The target was 2,5-diketo-D-gluconic acid reductase B from Gammaproteobacteria, of which the sequence below may represent one domain. The site consisted mostly of loops, with a few helical residues, and mixed aromatic side chains with polar and charged ones.

Target sequence: MTIPVLGLGTFRLKDDVVIASVKTALELGYRTIDTAQIYENEAAVGQAIEESGVPRDALFITTKIWIENLSKDKLIPSLKESLKKLRTEYVDLTLIHWPSPNDAVSVEEFMQALLEAKEQGLTREIGISNFTIPLMEKAIAAVGAANIATNQIELSPYLQKP

Starting minibinder, 74 residues: ELRAEPLSKEKIEVIFRGRKYTLPTDGEHRAKAGDYEIVLSPAEESRKIRNYRVQVLDKNGRVVKENNALIKLN

Predicted starting complex, target first:
Amino acid sequence: MTIPVLGLGTFRLKDDVVIASVKTALELGYRTIDTAQIYENEAAVGQAIEESGVPRDALFITTKIWIENLSKDKLIPSLKESLKKLRTEYVDLTLIHWPSPNDAVSVEEFMQALLEAKEQGLTREIGISNFTIPLMEKAIAAVGAANIATNQIELSPYLQKP
Amino acid sequence: ELRAEPLSKEKIEVIFRGRKYTLPTDGEHRAKAGDYEIVLSPAEESRKIRNYRVQVLDKNGRVVKENNALIKLN
Repeated sequence: MTIPVLGLGTFRLKDDVVIASVKTALELGYRTIDTAQIYENEAAVGQAIEESGVPRDALFITTKIWIENLSKDKLIPSLKESLKKLRTEYVDLTLIHWPSPNDAVSVEEFMQALLEAKEQGLTREIGISNFTIPLMEKAIAAVGAANIATNQIELSPYLQKP
Repeated sequence: ELRAEPLSKEKIEVIFRGRKYTLPTDGEHRAKAGDYEIVLSPAEESRKIRNYRVQVLDKNGRVVKENNALIKLN
């Protein structure tokens, strides 16, 4: 069994398990960490990083904006709360975790809010997750391809070539 | 148009082109919609929510519409 790469899914791990796993991975030289607001473990990840003594600038930290925080009034405050939990002033990548159910918040709205977070220095890069290709094209149209780092884009298992 | 609304913790109502399809939430489920197929599949789960992916496939298996539905847990 190989040691998992962080981006590891910390989904459903208790805080003490998250702390131990992150600290062990950092001791082994891993420098990428993937979390999300919905995992409810950002504070444990932040604690583990702080206790490891690894400098912040040696790490690549990803978090993800949960569906309930996609509106323009919620996205940036929720990311600031994530940063507080992670004990850092910025993350390297912030992803939209899923598109908004029933288009309750438009792709244009949440992508523009996410771009604003990048412009404020809260996140160095922005991206998307769990989007179909048409939705990815809408995100690109909203903020420009140069502004989207493609790092965990999940293609539909039914994607067809042109 | 594709919409999805929980009816209960056990069933999600999918509305596609004005017609309603009720799908269970205990795994992946599919429903025929003319030449299309509706697929409901589990996604993220936490203490507070369960998230489900909703996809509409055309006759060639291509995803032409997508949505998701959230069930809030007490």

On the target, the site included the tryptophans W66 and W98, a loop bearing P99, P101 and N102, and the neighbouring pair Y158 and L159. The binder met N102 with its first strand, while its fifth, sixth and seventh strands lay against the tryptophans and their surroundings. Each step altered the best design so far, called the template. All structures, and all effects on binding, were computed rather than measured.

## Step 1: A4D

With A4D in place, predicted binding was far weaker than for the starting design. A4, on the binder's first strand, had made a backbone hydrogen bond to target N102, whereas the variant could not be placed reliably on the target. Aspartate adds charge and is poorly suited to strands, so it may have disturbed this close approach. Alanine was retained.

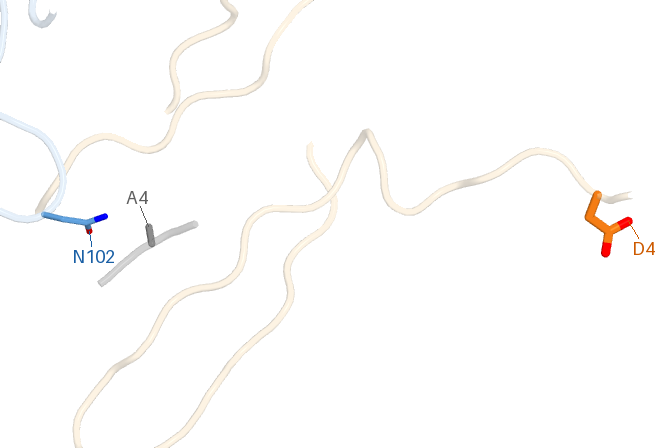
A4D beside target N102, with the variant laid onto the earlier design's pose, the old side chain in gray, the new one in orange and the target residue in blue. The close-ups each come from a single predicted structure, whose polar contacts are dashed; the text goes by what most predictions agree on, which may be fewer bonds.

## Step 2: N51I and R53Y

Binding was evaluated for N51I with R53Y, a pair that was predicted to hurt it. On the sixth strand, I51 kept the contact with target W66 and added W98. Y53 lay against W98 and L159 but lacked arginine's hydrogen bond to N130. The binder also shifted, bringing its E44 near the similarly charged target E154. Neither change could be blamed alone, and both were discarded.

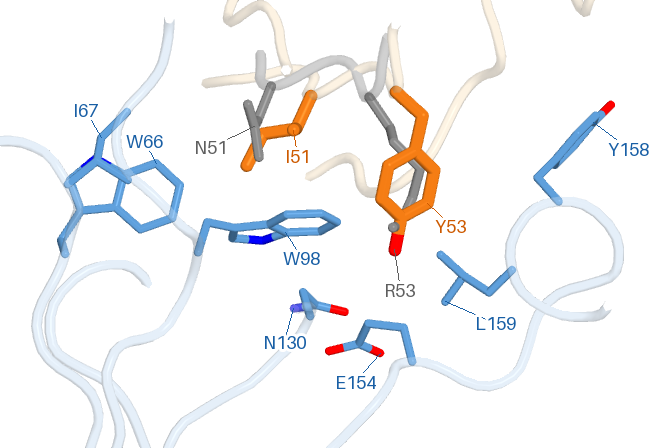
N51I and R53Y among target residues including W66, W98, N130, E154 and L159.

## Step 3: Q55L

Here Q55L raised predicted binding, and the variant became the template. Neither side chain at this sixth-strand position touched the target consistently. Elsewhere, binder E44 gained contact with target F11, binder N51 exchanged W66 for W98, and binder E66 gained a hydrogen bond to the backbone of T132. The benefit may therefore have been indirect, arising from how the strand sat against the site.

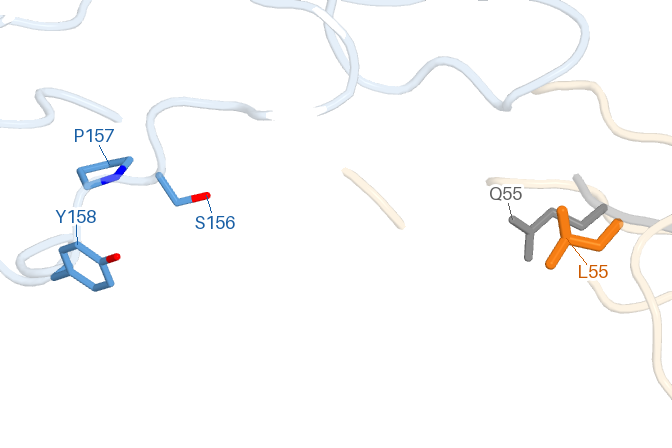
Q55L with target S156, P157 and Y158.

## Step 4: A4E

The affinity computed for A4E showed a steep decline from the template. As with aspartate, no dependable bound arrangement emerged to replace the one in which binder A4 bonded to target N102. Glutamate's extra length offered no rescue, suggesting that this first-strand position tolerated negative charge or added bulk poorly.

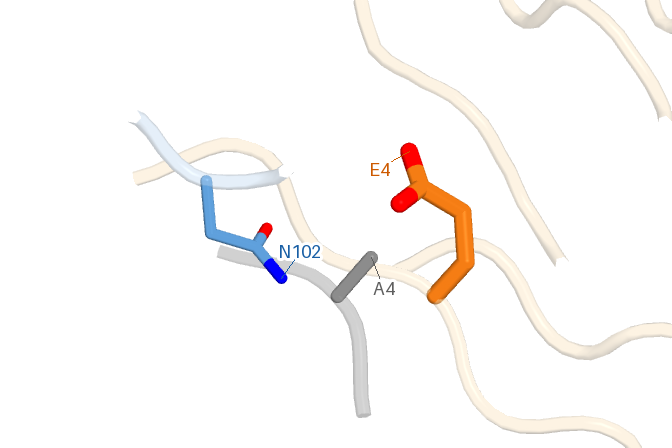
A4E beside target N102.

## Step 5: E44R and R47L

In the variant carrying E44R and R47L, modelled recognition of the target was far poorer. E44, on the fifth strand, had rested against target F11 and H97 and hydrogen-bonded to H97 and W98, but R44 only grazed Y39, H97 and W98. In the following binder loop, L47 removed a positive charge near target K14 and merely brushed R12. Loss of the glutamate's hydrogen bonds was a plausible cause, although the changes were not separated. Neither was kept.

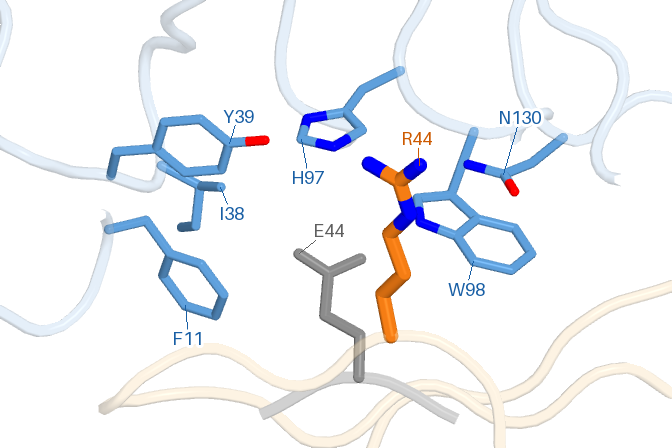
E44R among target residues including F11, Y39, H97 and W98.

## Step 6: E66M and L70Y

With E66M and L70Y on the seventh strand, binding was expected to be weaker than for the template. E66 had hydrogen-bonded to target T132, including its backbone, and touched L135, whereas M66 simply rested against P99 and T132. Y70 kept contact with target I67 and gained a hydrogen bond to E68, but left W66 and P101. The binder shifted as well, so the cost could not be assigned to either change, and the template stood.

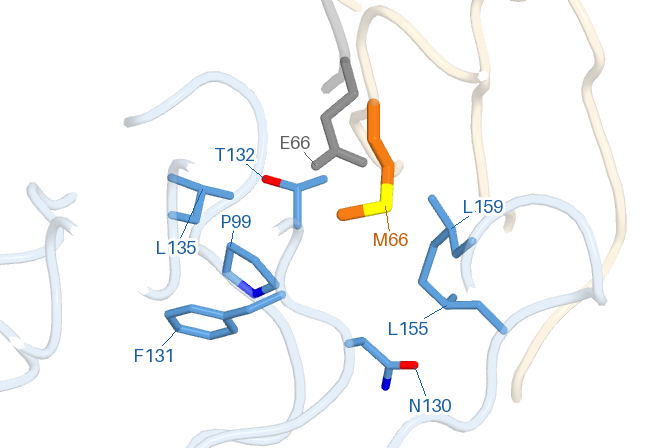
E66M with target residues including P99, T132 and L135.

## Step 7: A4G and E44D

Binding was evaluated for A4G with E44D, which hurt it severely in the prediction. The variant had no trustworthy placement, leaving the former contacts of A4 with target N102, and of E44 with F11, H97 and W98, impossible to follow. Glycine could have loosened the first strand and aspartate shortened the reach from the fifth, but this step could not distinguish those effects. Both changes were dropped.

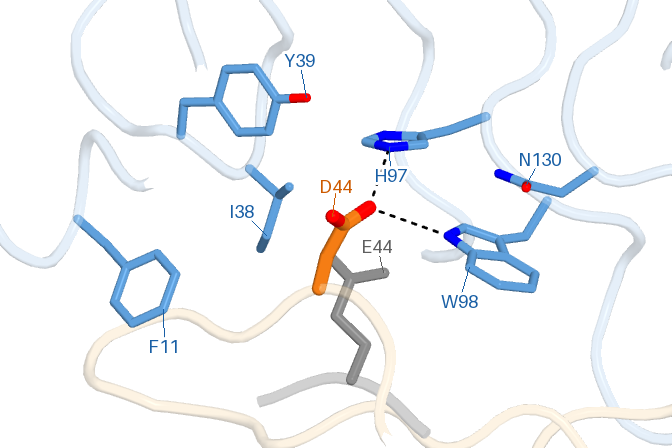
E44D with target F11, I38, Y39, H97, W98 and N130.

## Step 8: E44D

Here E44D alone sharply lowered computed binding, so glutamate stayed. D44 still hydrogen-bonded to target H97 and W98, but its packing moved from F11 and H97 to W66 and W98, and binder N51 lost contact with W98. Being one methylene shorter, aspartate may have reached the same partners only at a cost to the surrounding fit. This change could have accounted for the large loss in step 7, leaving the effect of A4G unknown.

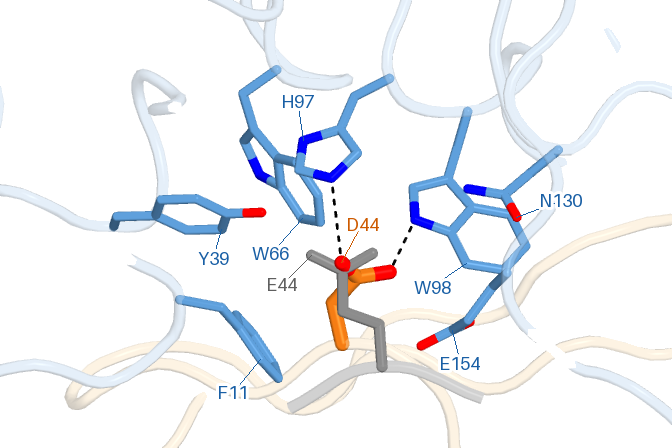
E44D among target residues including F11, W66, H97 and W98.

## Step 9: N51L

Predicted affinity for N51L was an improvement over the template, and the change was carried forward. Asparagine had touched target W98, whereas leucine spanned W66 and W98. A nonpolar side chain of similar size probably suited these indole rings better than an amide, which is costly to withdraw from water. Binder N68 also gained a hydrogen bond to the backbone of target P99, although binder R53 lost its bond to N130.

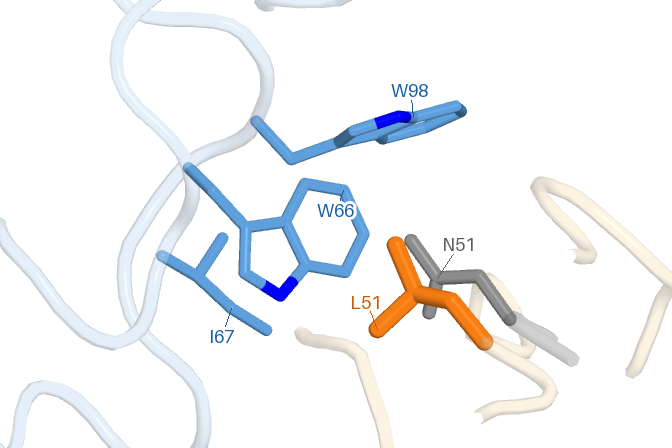
N51L with target W66, I67 and W98.

## Step 10: L70F

In the L70F variant, recognition of the target was predicted to be poorer. Leucine on the seventh strand had lain against target I67 and E68, while phenylalanine met I67 and P101. Binder K72 lost its salt bridge to E68, and binder E66 its bond to the T132 backbone. These losses may have outweighed new contacts elsewhere, including those with target Y158. Leucine remained.

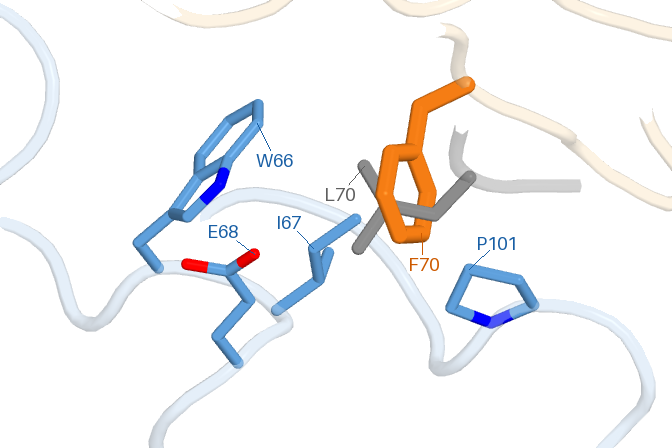
L70F with target W66, I67, E68 and P101.

## Step 11: I49N and N68L

With I49N and N68L in place, modelled binding was stronger, and both entered the template. N49, on the sixth strand, touched target I38 and W66 just as isoleucine had. On the seventh, L68 gave up asparagine's hydrogen bond to the P99 backbone but extended its packing from P101 to W98 and P99. Leucine was a plausible match for this surface of tryptophan and proline rings, though neither change was tested alone. Binder S46 also gained contact with target I38.

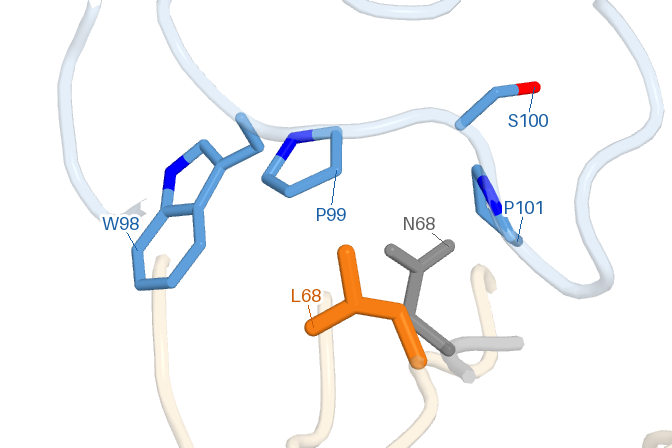
N68L with target W98, P99, S100 and P101.

## Step 12: E5Y and K65E

The affinity computed for E5Y with K65E showed no real departure from the template, which was kept. On the first strand, tyrosine lay against target N102 where glutamate had hydrogen-bonded to it. Position 65, on the seventh strand, made no lasting contact with the target whichever charge it carried.

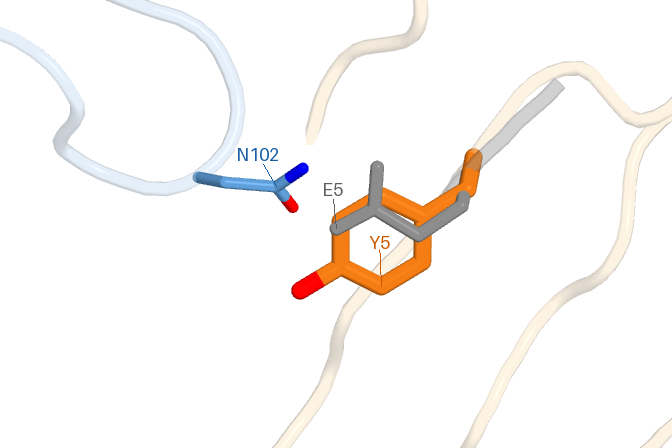
E5Y beside target N102.

## Step 13: E5Y

In the variant with E5Y alone, predicted recognition was intact but no better. Packing again replaced the hydrogen bond to target N102, and binder V39 gained contact with Y158. The bond from E5 thus appeared replaceable, perhaps because the ring supplied comparable contact. The change was not adopted.

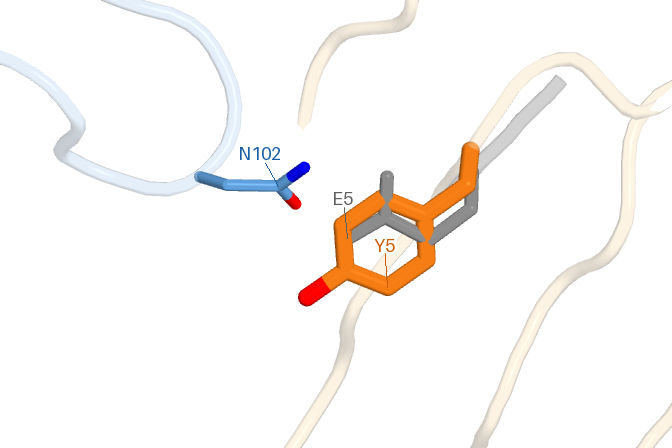
The single change E5Y with target N102.

## Step 14: L51F

With L51F in place, predicted binding was far weaker than for the template. Phenylalanine kept leucine's contacts with target W66, I67 and W98 and also reached P101, while binder R53 gained a salt bridge to E154. However, binder E44, S46 and K72 lost their packing against W66, I38 and E68, respectively. The ring may have been too bulky to let its neighbours settle, although the contacts alone did not explain so large a loss. Leucine was retained.

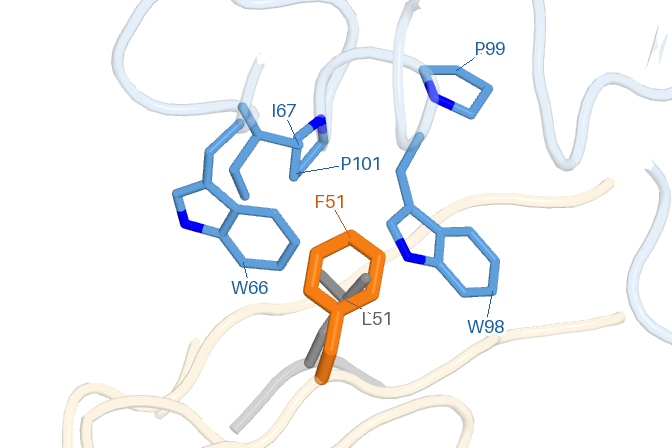
L51F among target W66, I67, W98, P99 and P101.

## Step 15: K65E

Binding was evaluated for K65E alone, which was predicted neither to help nor to hurt. Neither lysine nor glutamate engaged the target steadily from this seventh-strand position, which probably explained why reversing the charge mattered so little. The template kept lysine.

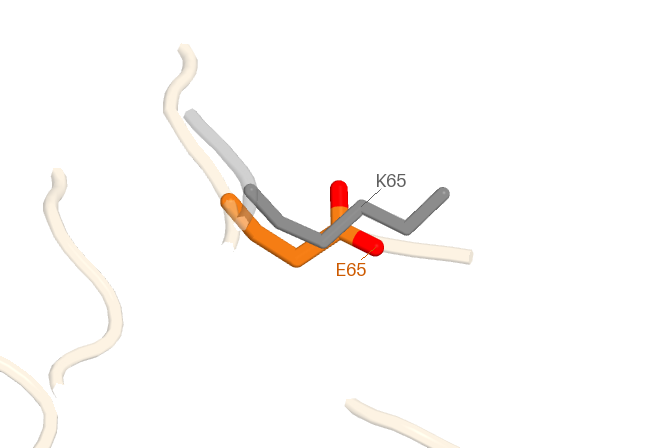
K65E, with no target residue close enough to be drawn.

## Step 16: R53M

Here R53M kept modelled binding steady and was not carried forward. Methionine preserved arginine's contacts with target W98 and L159 and added S156, while binder E44 came near the like charge of E154. In this template, the sixth-strand position seemed to need a long, flexible side chain more than a positive charge.

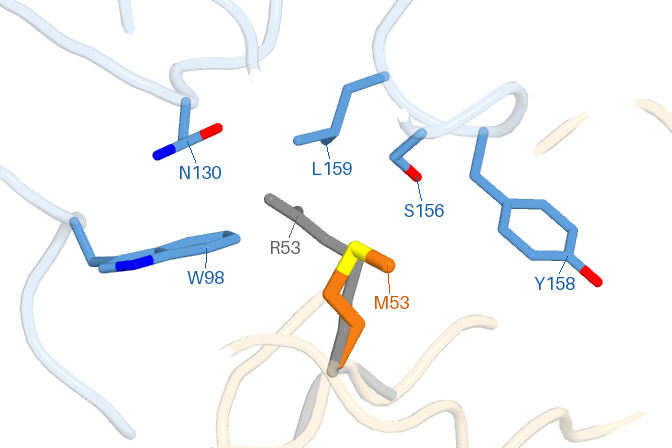
R53M with target W98, N130, S156, Y158 and L159.

## Step 17: E44Q

Expected affinity for E44Q was about level with the template, so glutamate remained. Glutamine kept the packing against target W66 and W98 and the hydrogen bond to W98, and also bonded to H97. Since glutamine shares glutamate's length while aspartate shares its charge, comparison with step 8 suggested that reach and hydrogen bonding mattered more than charge.

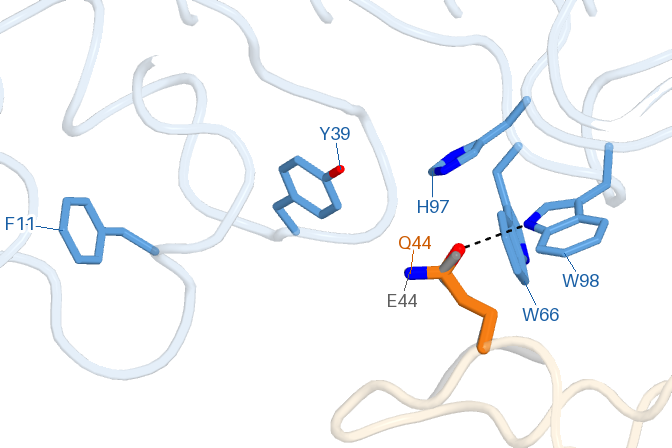
E44Q with target F11, Y39, W66, H97 and W98.

## What the target favored

The best design was the template from step 11. It carried I49N, N51L, Q55L and N68L, had a confidently modelled interface, and was predicted to bind far better than the starting design.

Final sequence: ELRAEPLSKEKIEVIFRGRKYTLPTDGEHRAKAGDYEIVLSPAEESRKNRLYRVLVLDKNGRVVKENLALIKLN

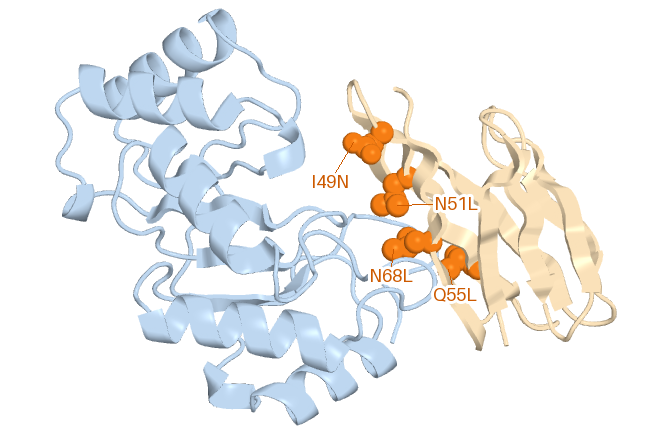
The whole final complex, with the target in pale blue, the binder in pale orange and the side chains that differ from the start as orange spheres.

The predictions favored medium-sized aliphatic side chains against the target's rings. Binder L51 covered W66, I67 and W98, and L68, accepted together with N49, covered W98, P99 and P101. L55 lay against Y158 in the final model, although its benefit had appeared before that contact did.

Around this nonpolar centre, the favored designs kept alanine at binder position 4 for the backbone bond to target N102, and a hydrogen-bonding side chain of glutamate's length at 44, beside W66 and W98. They also retained binder E66 against T132, and L70 and K72 against E68. There was more freedom at binder positions 5, 53 and 65, which tolerated tyrosine, methionine and glutamate, respectively.

The predictions argued against acidic residues at position 4, a shorter side chain at 44, and phenylalanine at 51 or 70. Arginine at 44, methionine at 66 and tyrosine at 53 or 70 were also suspect, but had been tried only in pairs. Overall, the modelled site favored side chains of the proper length and shape over those that merely touched more of its surface.